# Reshaping a minibinder for a VOC domain-containing protein

The binder covers a patch of strands and loops on its target, a VOC domain-containing protein. This surface mixes aromatic and aliphatic side chains with an acidic loop, and the 66-residue minibinder meets it mainly with its first helix and second strand.

Target sequence: MFSAERAFSGFSVDDIEAAQRFYGETLGLDVRKDDMGFLVLHLPTGSDVLIYSKPNHEPASFTILNFPVDDVDAVVDDLNSRGIVTKIYDDSEGDTDEKGISRGWGPDIAWFRDPAGNVLSVLKTD

Starting binder: EVDFGNFLVEEFTDLEEAKAFARELKESGLGYFYTDIARGADGRPVWLVFFENTPEMREAVRRLRQ

Predicted structure:
């Protein structure tokens, strides 16, 4: 019987070890390696995300994972302190300040890349 | 509070049009929306505005895009 009860999402990277360090150590997320050597990201929301290696990985043309936060300025400062660059779009693309935060036309949001070039975001939800 | 599983999106190829549209949604106060940047089929940037899928938001968006 079809069921969504055990559904999970996934995305690819080109270097599992780099991804493990980024998601597990740099971001501090709950990342476990599975029996096949891929990564499972366990989100506090109860959802799992499979991170698998693909030798010809190409990043998606959109943000693949969004992180709602209460204070985008504080979170961007924290990410920058961990060595993560959040100014990834130029003025013609993102209309972002010097730290990479887009303000004023929507909720505050900033973008950054994992080592495989996938785009992630932090954004305000209220 | 926000149900991220129930959003619609408007796509723009001009940043200033996307900003004007988002400003109208913000001023309306009808619900949550957020923005993103992506790539179109030609590799050029497109701007996305995701908004809550409610009758009030759908009607407001329909009027703004006329």

Binder helix 1 lies against target W105, near the acidic D91, E93 and D95. Binder strand 2 runs past target W111, Y89 and F62, while two binder loops reach target T125.

All structures and binding outcomes here are computed predictions, not observations. Each round alters the parent, the best design so far, and is compared with it.

## Round 1: positions 15, 47 and 63

The binder changes L to K at position 15, W to Y at position 47 and R to E at position 63. Predicted binding is about the same, so the parent stays.

In helix 1, K15 trades leucine's contact with target W105 for a salt bridge to D95 and a hydrogen bond to the D91 backbone, although binder E16 now sits near the like-charged D95. On strand 3, Y47 keeps its hold on target E93 but loses W105. Position 63 has no lasting contact either way. Gains and losses may cancel.

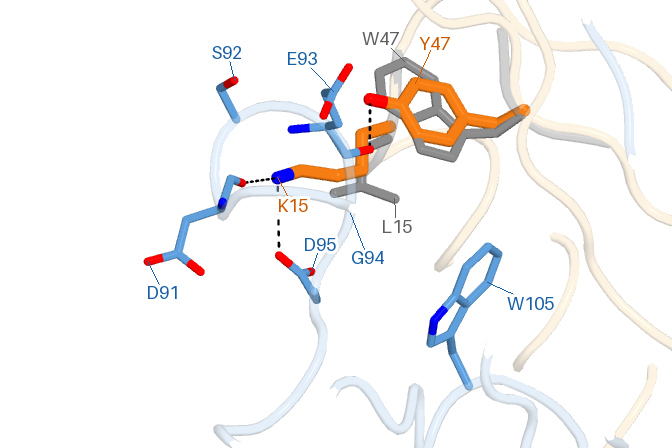
L to K at position 15 and W to Y at position 47 near target D91, E93, D95 and W105, with old side chains gray, new ones orange and target residues blue. Each close-up shows one of several predicted models, with close polar atoms joined by dashes; the text follows the consensus of the predictions, so the two can differ.

## Round 2: positions 15, 22 and 26

Helix 1 takes L to M at position 15, A to L at position 22 and K to L at position 26. The variant underperforms in silico.

In the parent, L15 and A22 rest on target W105, and K26 grazes G104. The variant cannot be placed reliably, so its contacts are unknown. Leucine may be too bulky where alanine met the tryptophan.

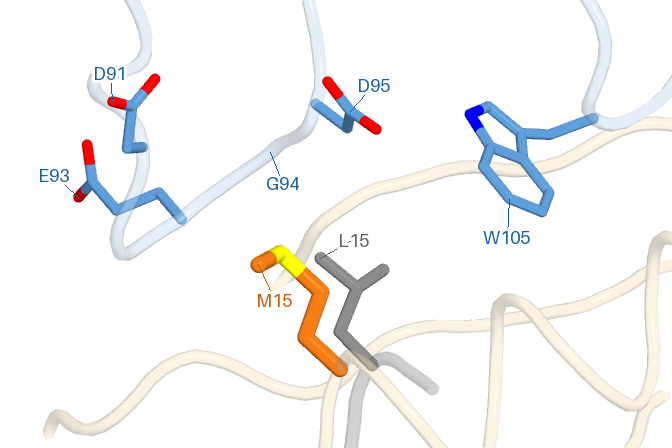
L to M at position 15, near target D95 and W105.

## Round 3: positions 18, 23 and 39

Together, A to K at position 18, R to K at position 23 and R to I at position 39 are predicted to impair binding.

No dependable binding arrangement emerges. Lysine puts a charge where A18 met the ring of target W105, which R23 only brushed. On strand 2, isoleucine cannot reproduce the salt bridge from R39 to target E93. Either could be costly.

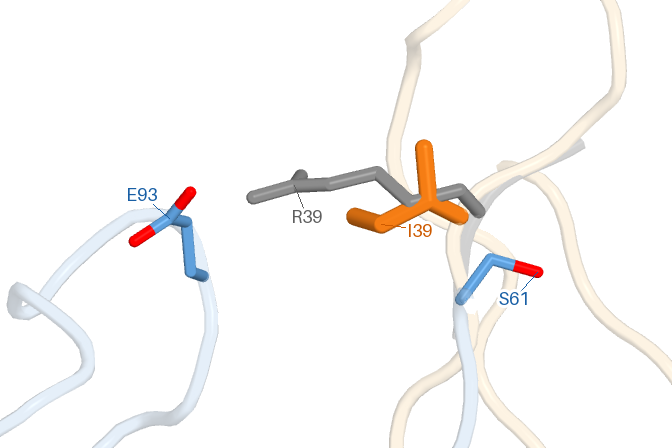
R to I at position 39, beside target S61 and E93.

## Round 4: positions 32 and 37

With Y to F at position 32 and I to V at position 37, the design underperforms the parent in silico.

The loop residue Y32 lies against target P107, K124 and T125 and hydrogen-bonds to the K124 backbone, while I37 on strand 2 meets target Y89 and W111. The changes remove just a hydroxyl and a methyl group, yet the binder's placement becomes uncertain, suggesting a close fit at one or both sites.

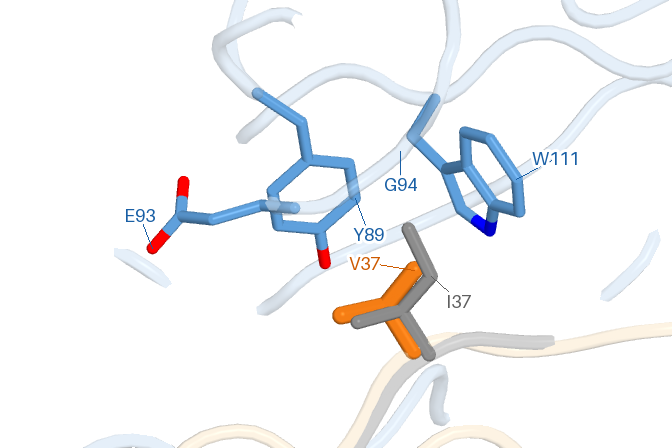
I to V at position 37, near target Y89 and W111.

## Round 5: positions 32 and 38

Next come Y to T at position 32 and A to Y at position 38, a pair predicted to impair binding.

Threonine lacks tyrosine's reach toward target P107 and K124, and a large ring may not fit where A38 touched target F62. Without a trustworthy model of the complex, both explanations are tentative.

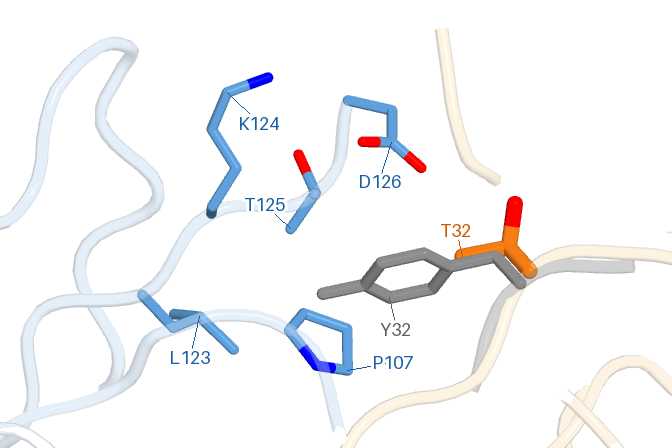
Y to T at position 32, near target P107, K124 and T125.

## Round 6: positions 22, 33 and 37

This round combines A to W at position 22, F to Y at position 33 and I to N at position 37. It underperforms by a wide margin in silico.

The new contacts are unresolved. Tryptophan adds much bulk beside target W105. The other changes bring polar groups to nonpolar contacts, where F33 met target G106 and P107 and I37 met Y89 and W111. Burying such groups without partners is generally costly.

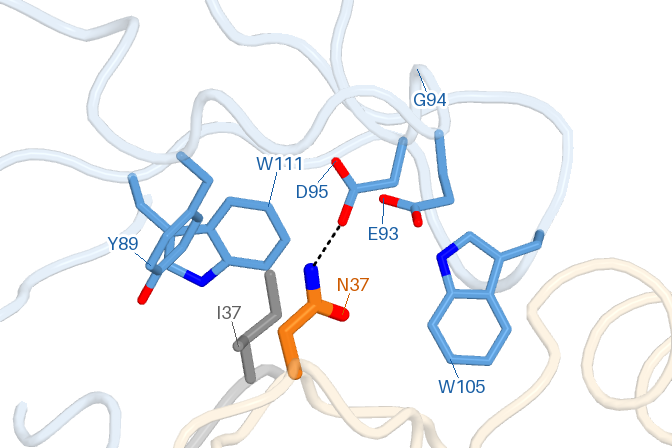
I to N at position 37, near target Y89 and W111.

## Round 7: positions 4 and 15

Changing F to L at position 4 and L to F at position 15 is predicted to impair binding.

The parent's F4, in the opening loop, lies against target P68 and T125, and L15 touches W105. Both sites stay hydrophobic, but the variant has no clear placement. Shape may matter here as well as greasiness.

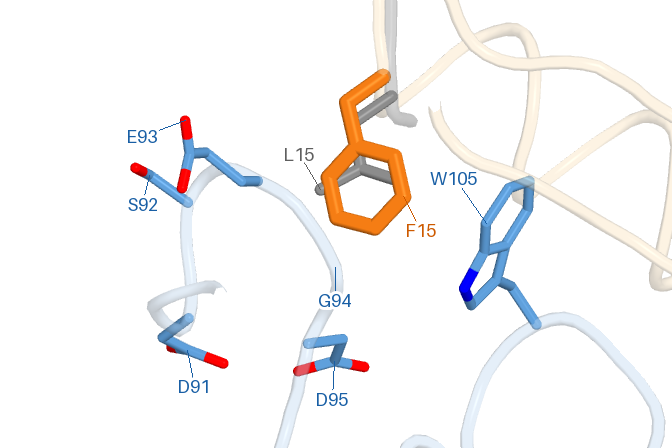
L to F at position 15, near target D95 and W105.

## Round 8: positions 18 and 35

After A to F at position 18 and T to I at position 35, predicted binding is essentially unchanged, and the parent remains.

Both original residues touched target W105. F18 finds no consistent partner, while I35 on strand 2 shifts to target I109. That nonpolar pairing may offset the lost tryptophan contacts.

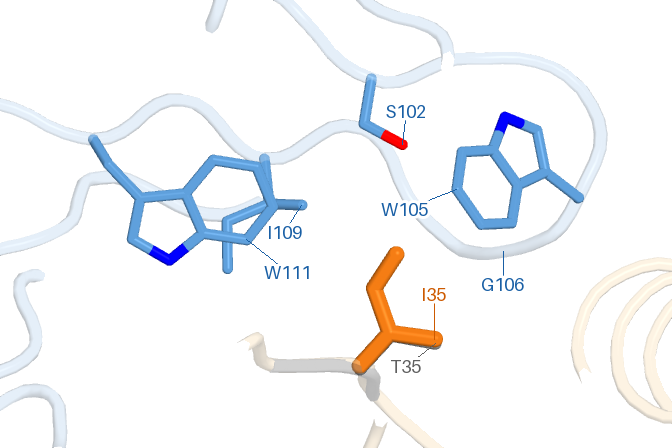
T to I at position 35, among target W105, I109 and W111.

## Round 9: positions 35 and 49

Pairing T to I at position 35 with V to I at position 49 is predicted to improve binding. The variant becomes the parent.

I35 keeps threonine's contact with target W105 and adds I109, plausibly because an all-hydrocarbon side chain suits these neighbors. Position 49, on strand 3, only skims W105 before and after. Binder K26 gains a hydrogen bond to the target G104 backbone, and A18 loses W105. Since round 8 was level, I35 cannot take sole credit.

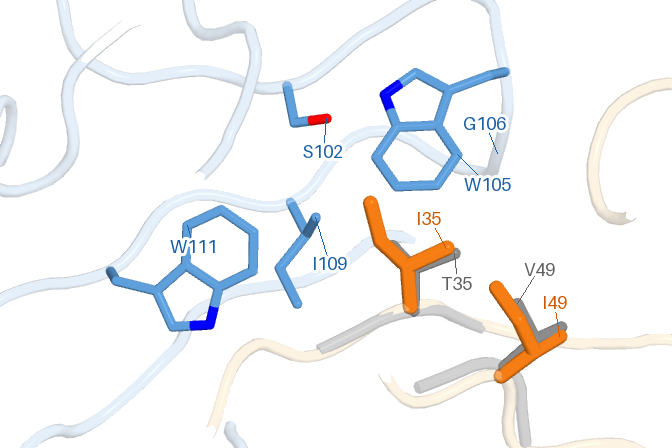
T to I at position 35 and V to I at position 49, near target W105 and I109.

## Round 10: positions 22, 26 and 50

The changes are A to G at position 22, K to M at position 26 and F to H at position 50. The design outperforms its parent in silico, and all three carry forward.

G22 makes only a glancing contact with target W105. M26 gives up lysine's hydrogen bond to G104 and settles against target W105 and G106, while binder A18 and F33 also gain W105. Removing a methyl group may let neighbors close around the ring. Position 50 makes no sustained target contact in either form.

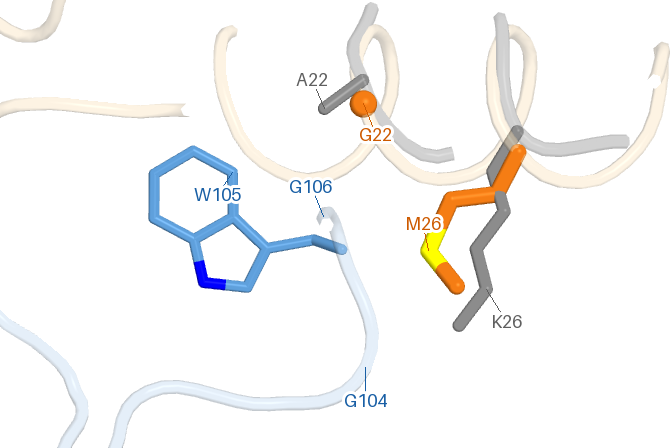
K to M at position 26 and A to G at position 22, beside target G104, W105 and G106.

## Round 11: positions 4, 35 and 37

A variant with F to E at position 4, I to M at position 35 and I to F at position 37 underperforms in silico.

E4 lets go of target P68 and T125. M35 keeps target W105 but exchanges I109 and W111 for G106, and F37 keeps Y89 but exchanges W111 for E93. Binder D36 gains a hydrogen bond to the target T63 backbone, but binder E52 approaches the like-charged target D126. Losing both isoleucine contacts with W111 is one plausible cost.

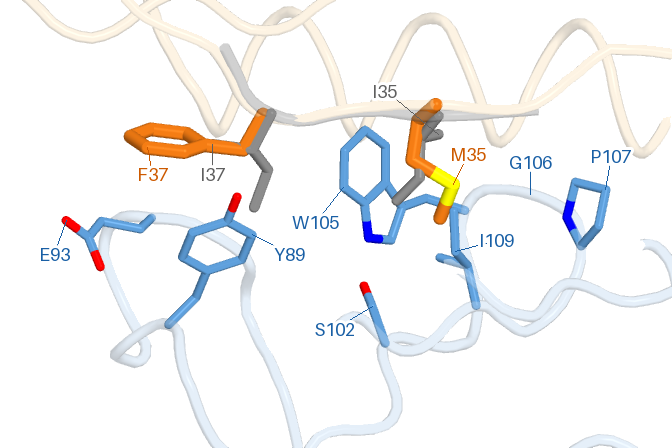
I to M at position 35 and I to F at position 37, near target Y89, E93, W105 and I109.

## Round 12: positions 23, 32 and 37

Here R to S at position 23, Y to T at position 32 and I to F at position 37 are predicted to impair binding severely.

R23 had come to rest on target W105, which serine hardly reaches. T32 retains only target T125, losing P107, K124 and the backbone hydrogen bond. F37 again trades target W111 for E93. The interface seems to thin at several places at once.

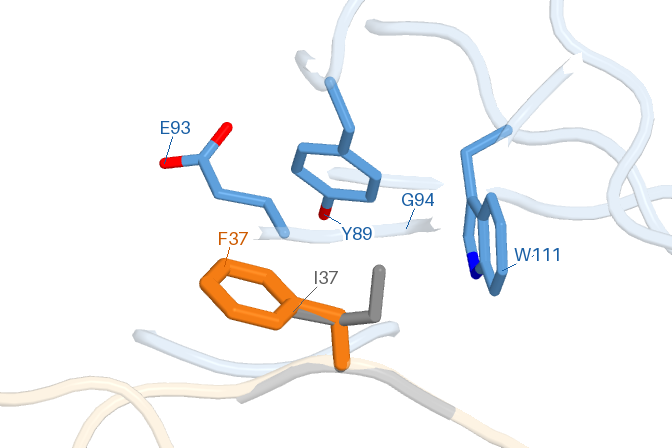
I to F at position 37, near target Y89, E93 and W111.

## Round 13: positions 4 and 18

The combination of F to L at position 4 and A to V at position 18 underperforms in silico.

L4 fails to hold target P68 and T125, while V18 touches W105 as alanine did. Elsewhere, binder F33 loses target W105, and I35 loses I109 and W111, suggesting that small changes can unsettle more distant packing.

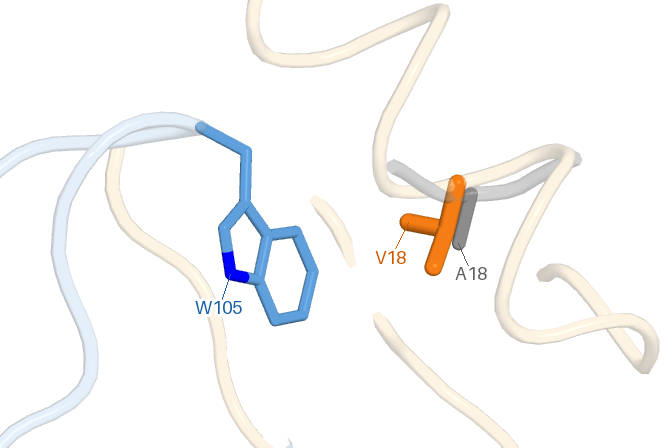
A to V at position 18, beside target W105.

## Round 14: positions 15 and 21

Helix 1 receives L to K at position 15 and F to V at position 21. These changes are predicted to improve binding, and both enter the parent.

As in round 1, K15 leaves target W105 to bond with D95 and the D91 backbone, a natural match for an acidic loop, and binder E16 nears D95. This time W47 is retained and contacts target W105, and binder P45 reaches target E93. Position 21 has no regular target contact before or after, so its share is unclear.

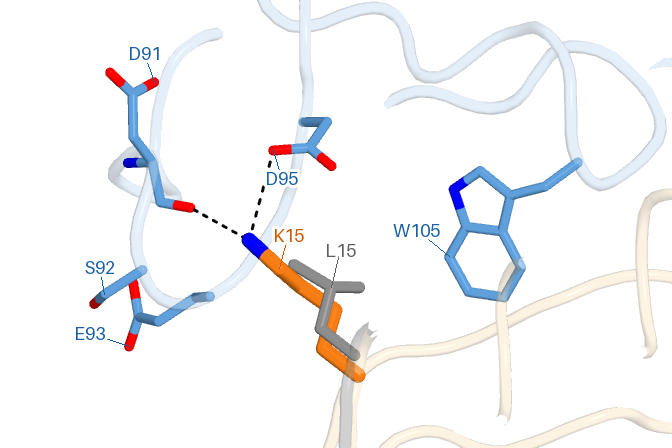
L to K at position 15, near target D91, D95 and W105.

## Round 15: positions 19, 23 and 33

With K to Y at position 19, R to I at position 23 and F to W at position 33, the design underperforms heavily in silico.

All three original residues touched target W105. Tyrosine cannot replace the salt bridge from K19 to target D95, isoleucine is shorter than arginine, and tryptophan may crowd target G106 and P107. The complex is too uncertain to tell these effects apart.

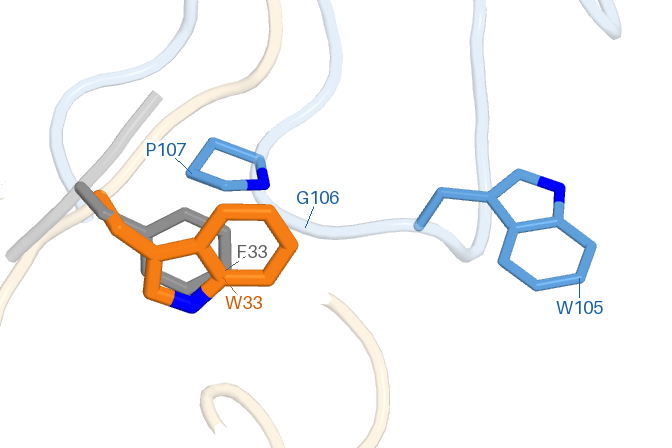
F to W at position 33, beside target W105, G106 and P107.

## Round 16: positions 2, 18 and 59

This round brings V to I at position 2, A to L at position 18 and E to A at position 59. It outperforms the parent in silico and replaces it.

The longer I2 rests on target T125, which valine only grazed, and binder K15 adds packing against target D95. However, L18 and I35 loosen from target W105, Y32 stops packing against K124, and P45 leaves E93. Position 59, in helix 2, has no stable contact either way. These mixed shifts do not clearly explain the gain.

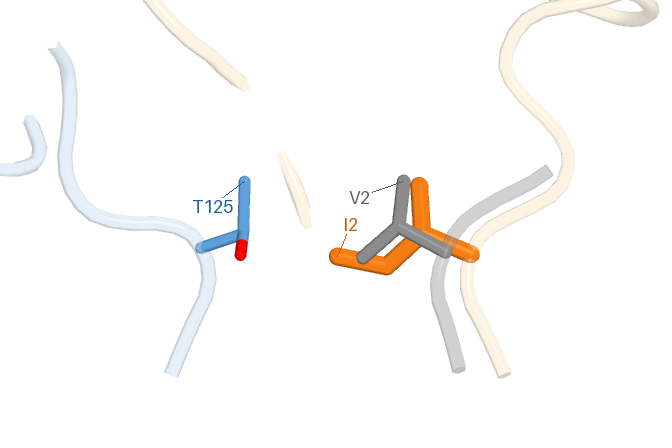
V to I at position 2, beside target T125.

## Round 17: positions 15 and 22

Changing K to L at position 15 and G to V at position 22 is predicted to impair binding sharply.

The variant has no reliable placement. Leucine cannot make lysine's bonds to target D91 and D95, and valine adds branching beside W105. Earlier parents accommodated L15, so crowding at position 22 may contribute.

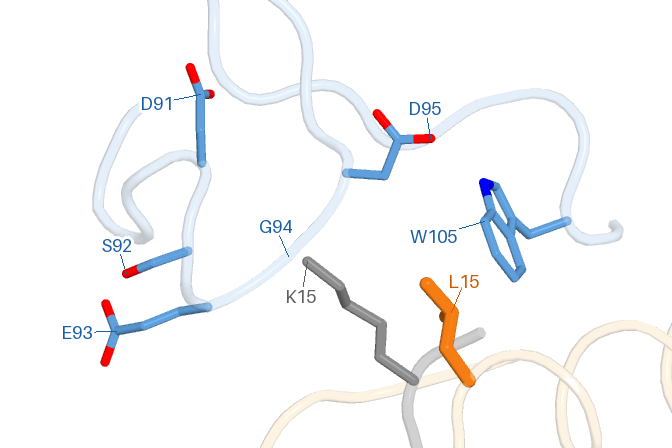
K to L at position 15, near target D91 and D95.

## Round 18: positions 22, 32 and 33

A design with G to P at position 22, Y to W at position 32 and F to P at position 33 greatly underperforms in silico.

Its contacts cannot be assigned with confidence. Proline lacks a backbone NH and may distort both helix 1 and strand 2. It also removes the F33 ring from target W105, G106 and P107, while W32 may not reproduce tyrosine's hydrogen bond to the target K124 backbone.

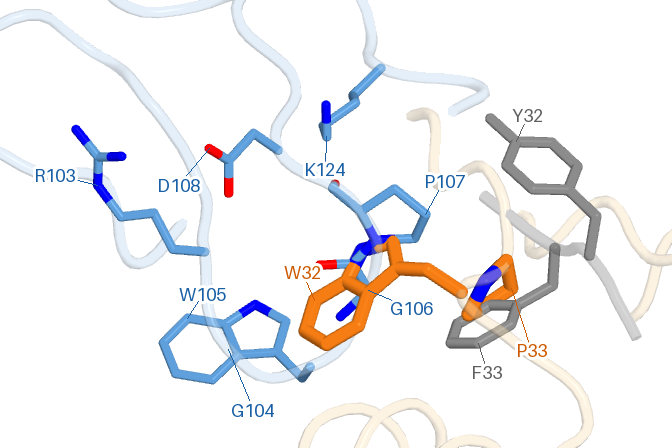
Y to W at position 32 and F to P at position 33, overlaid on the parent's pose near target W105, P107 and K124.

## The resulting design

The best design comes from round 16 and carries the changes from rounds 9, 10, 14 and 16. It far outperforms the starting binder in silico, with a confidently modelled interface.

Final binder: EIDFGNFLVEEFTDKEELKAVGRELMESGLGYFYIDIARGADGRPVWLIHFENTPEMRAAVRRLRQ

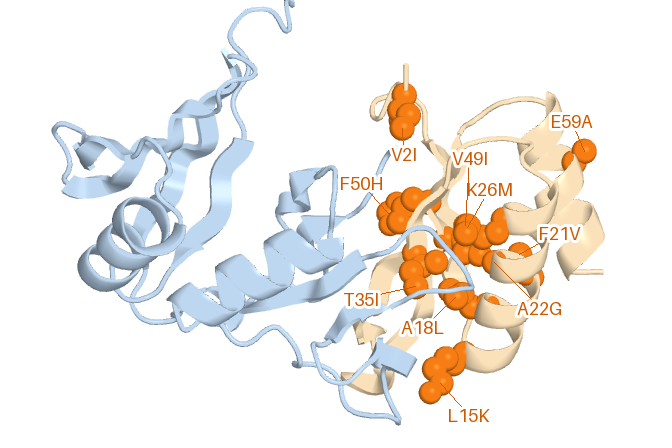
The whole final complex, with the target pale blue, the binder pale orange and side chains that differ from the start as orange spheres.

## What this target wants

The predictions favor surrounding target W105 with binder K19, R23, M26 and F33, with glycine or alanine at position 22. At the target's acidic loop, they favor lysines at binder positions 15 and 19 to pair with D95, and W47 to meet E93.

Along strand 2, they favor isoleucines at positions 35 and 37 for target I109, W111 and Y89. Binder D36 supplies hydrogen bonds to target T63 and W111, Y34 covers L123, the small A38 meets F62, and R39 pairs backbone to backbone with S61. Near target T125, the preferred binder residues are the hydrophobic I2 and F4, plus Y32 with its hydrogen bond to the K124 backbone.

The predictions argue against anything larger than alanine at position 22 and against replacing binder F4, Y32, F33 or I37, even with similar residues. Every such variant underperforms in silico, though each carries several changes, so the preference at any one position remains an inference.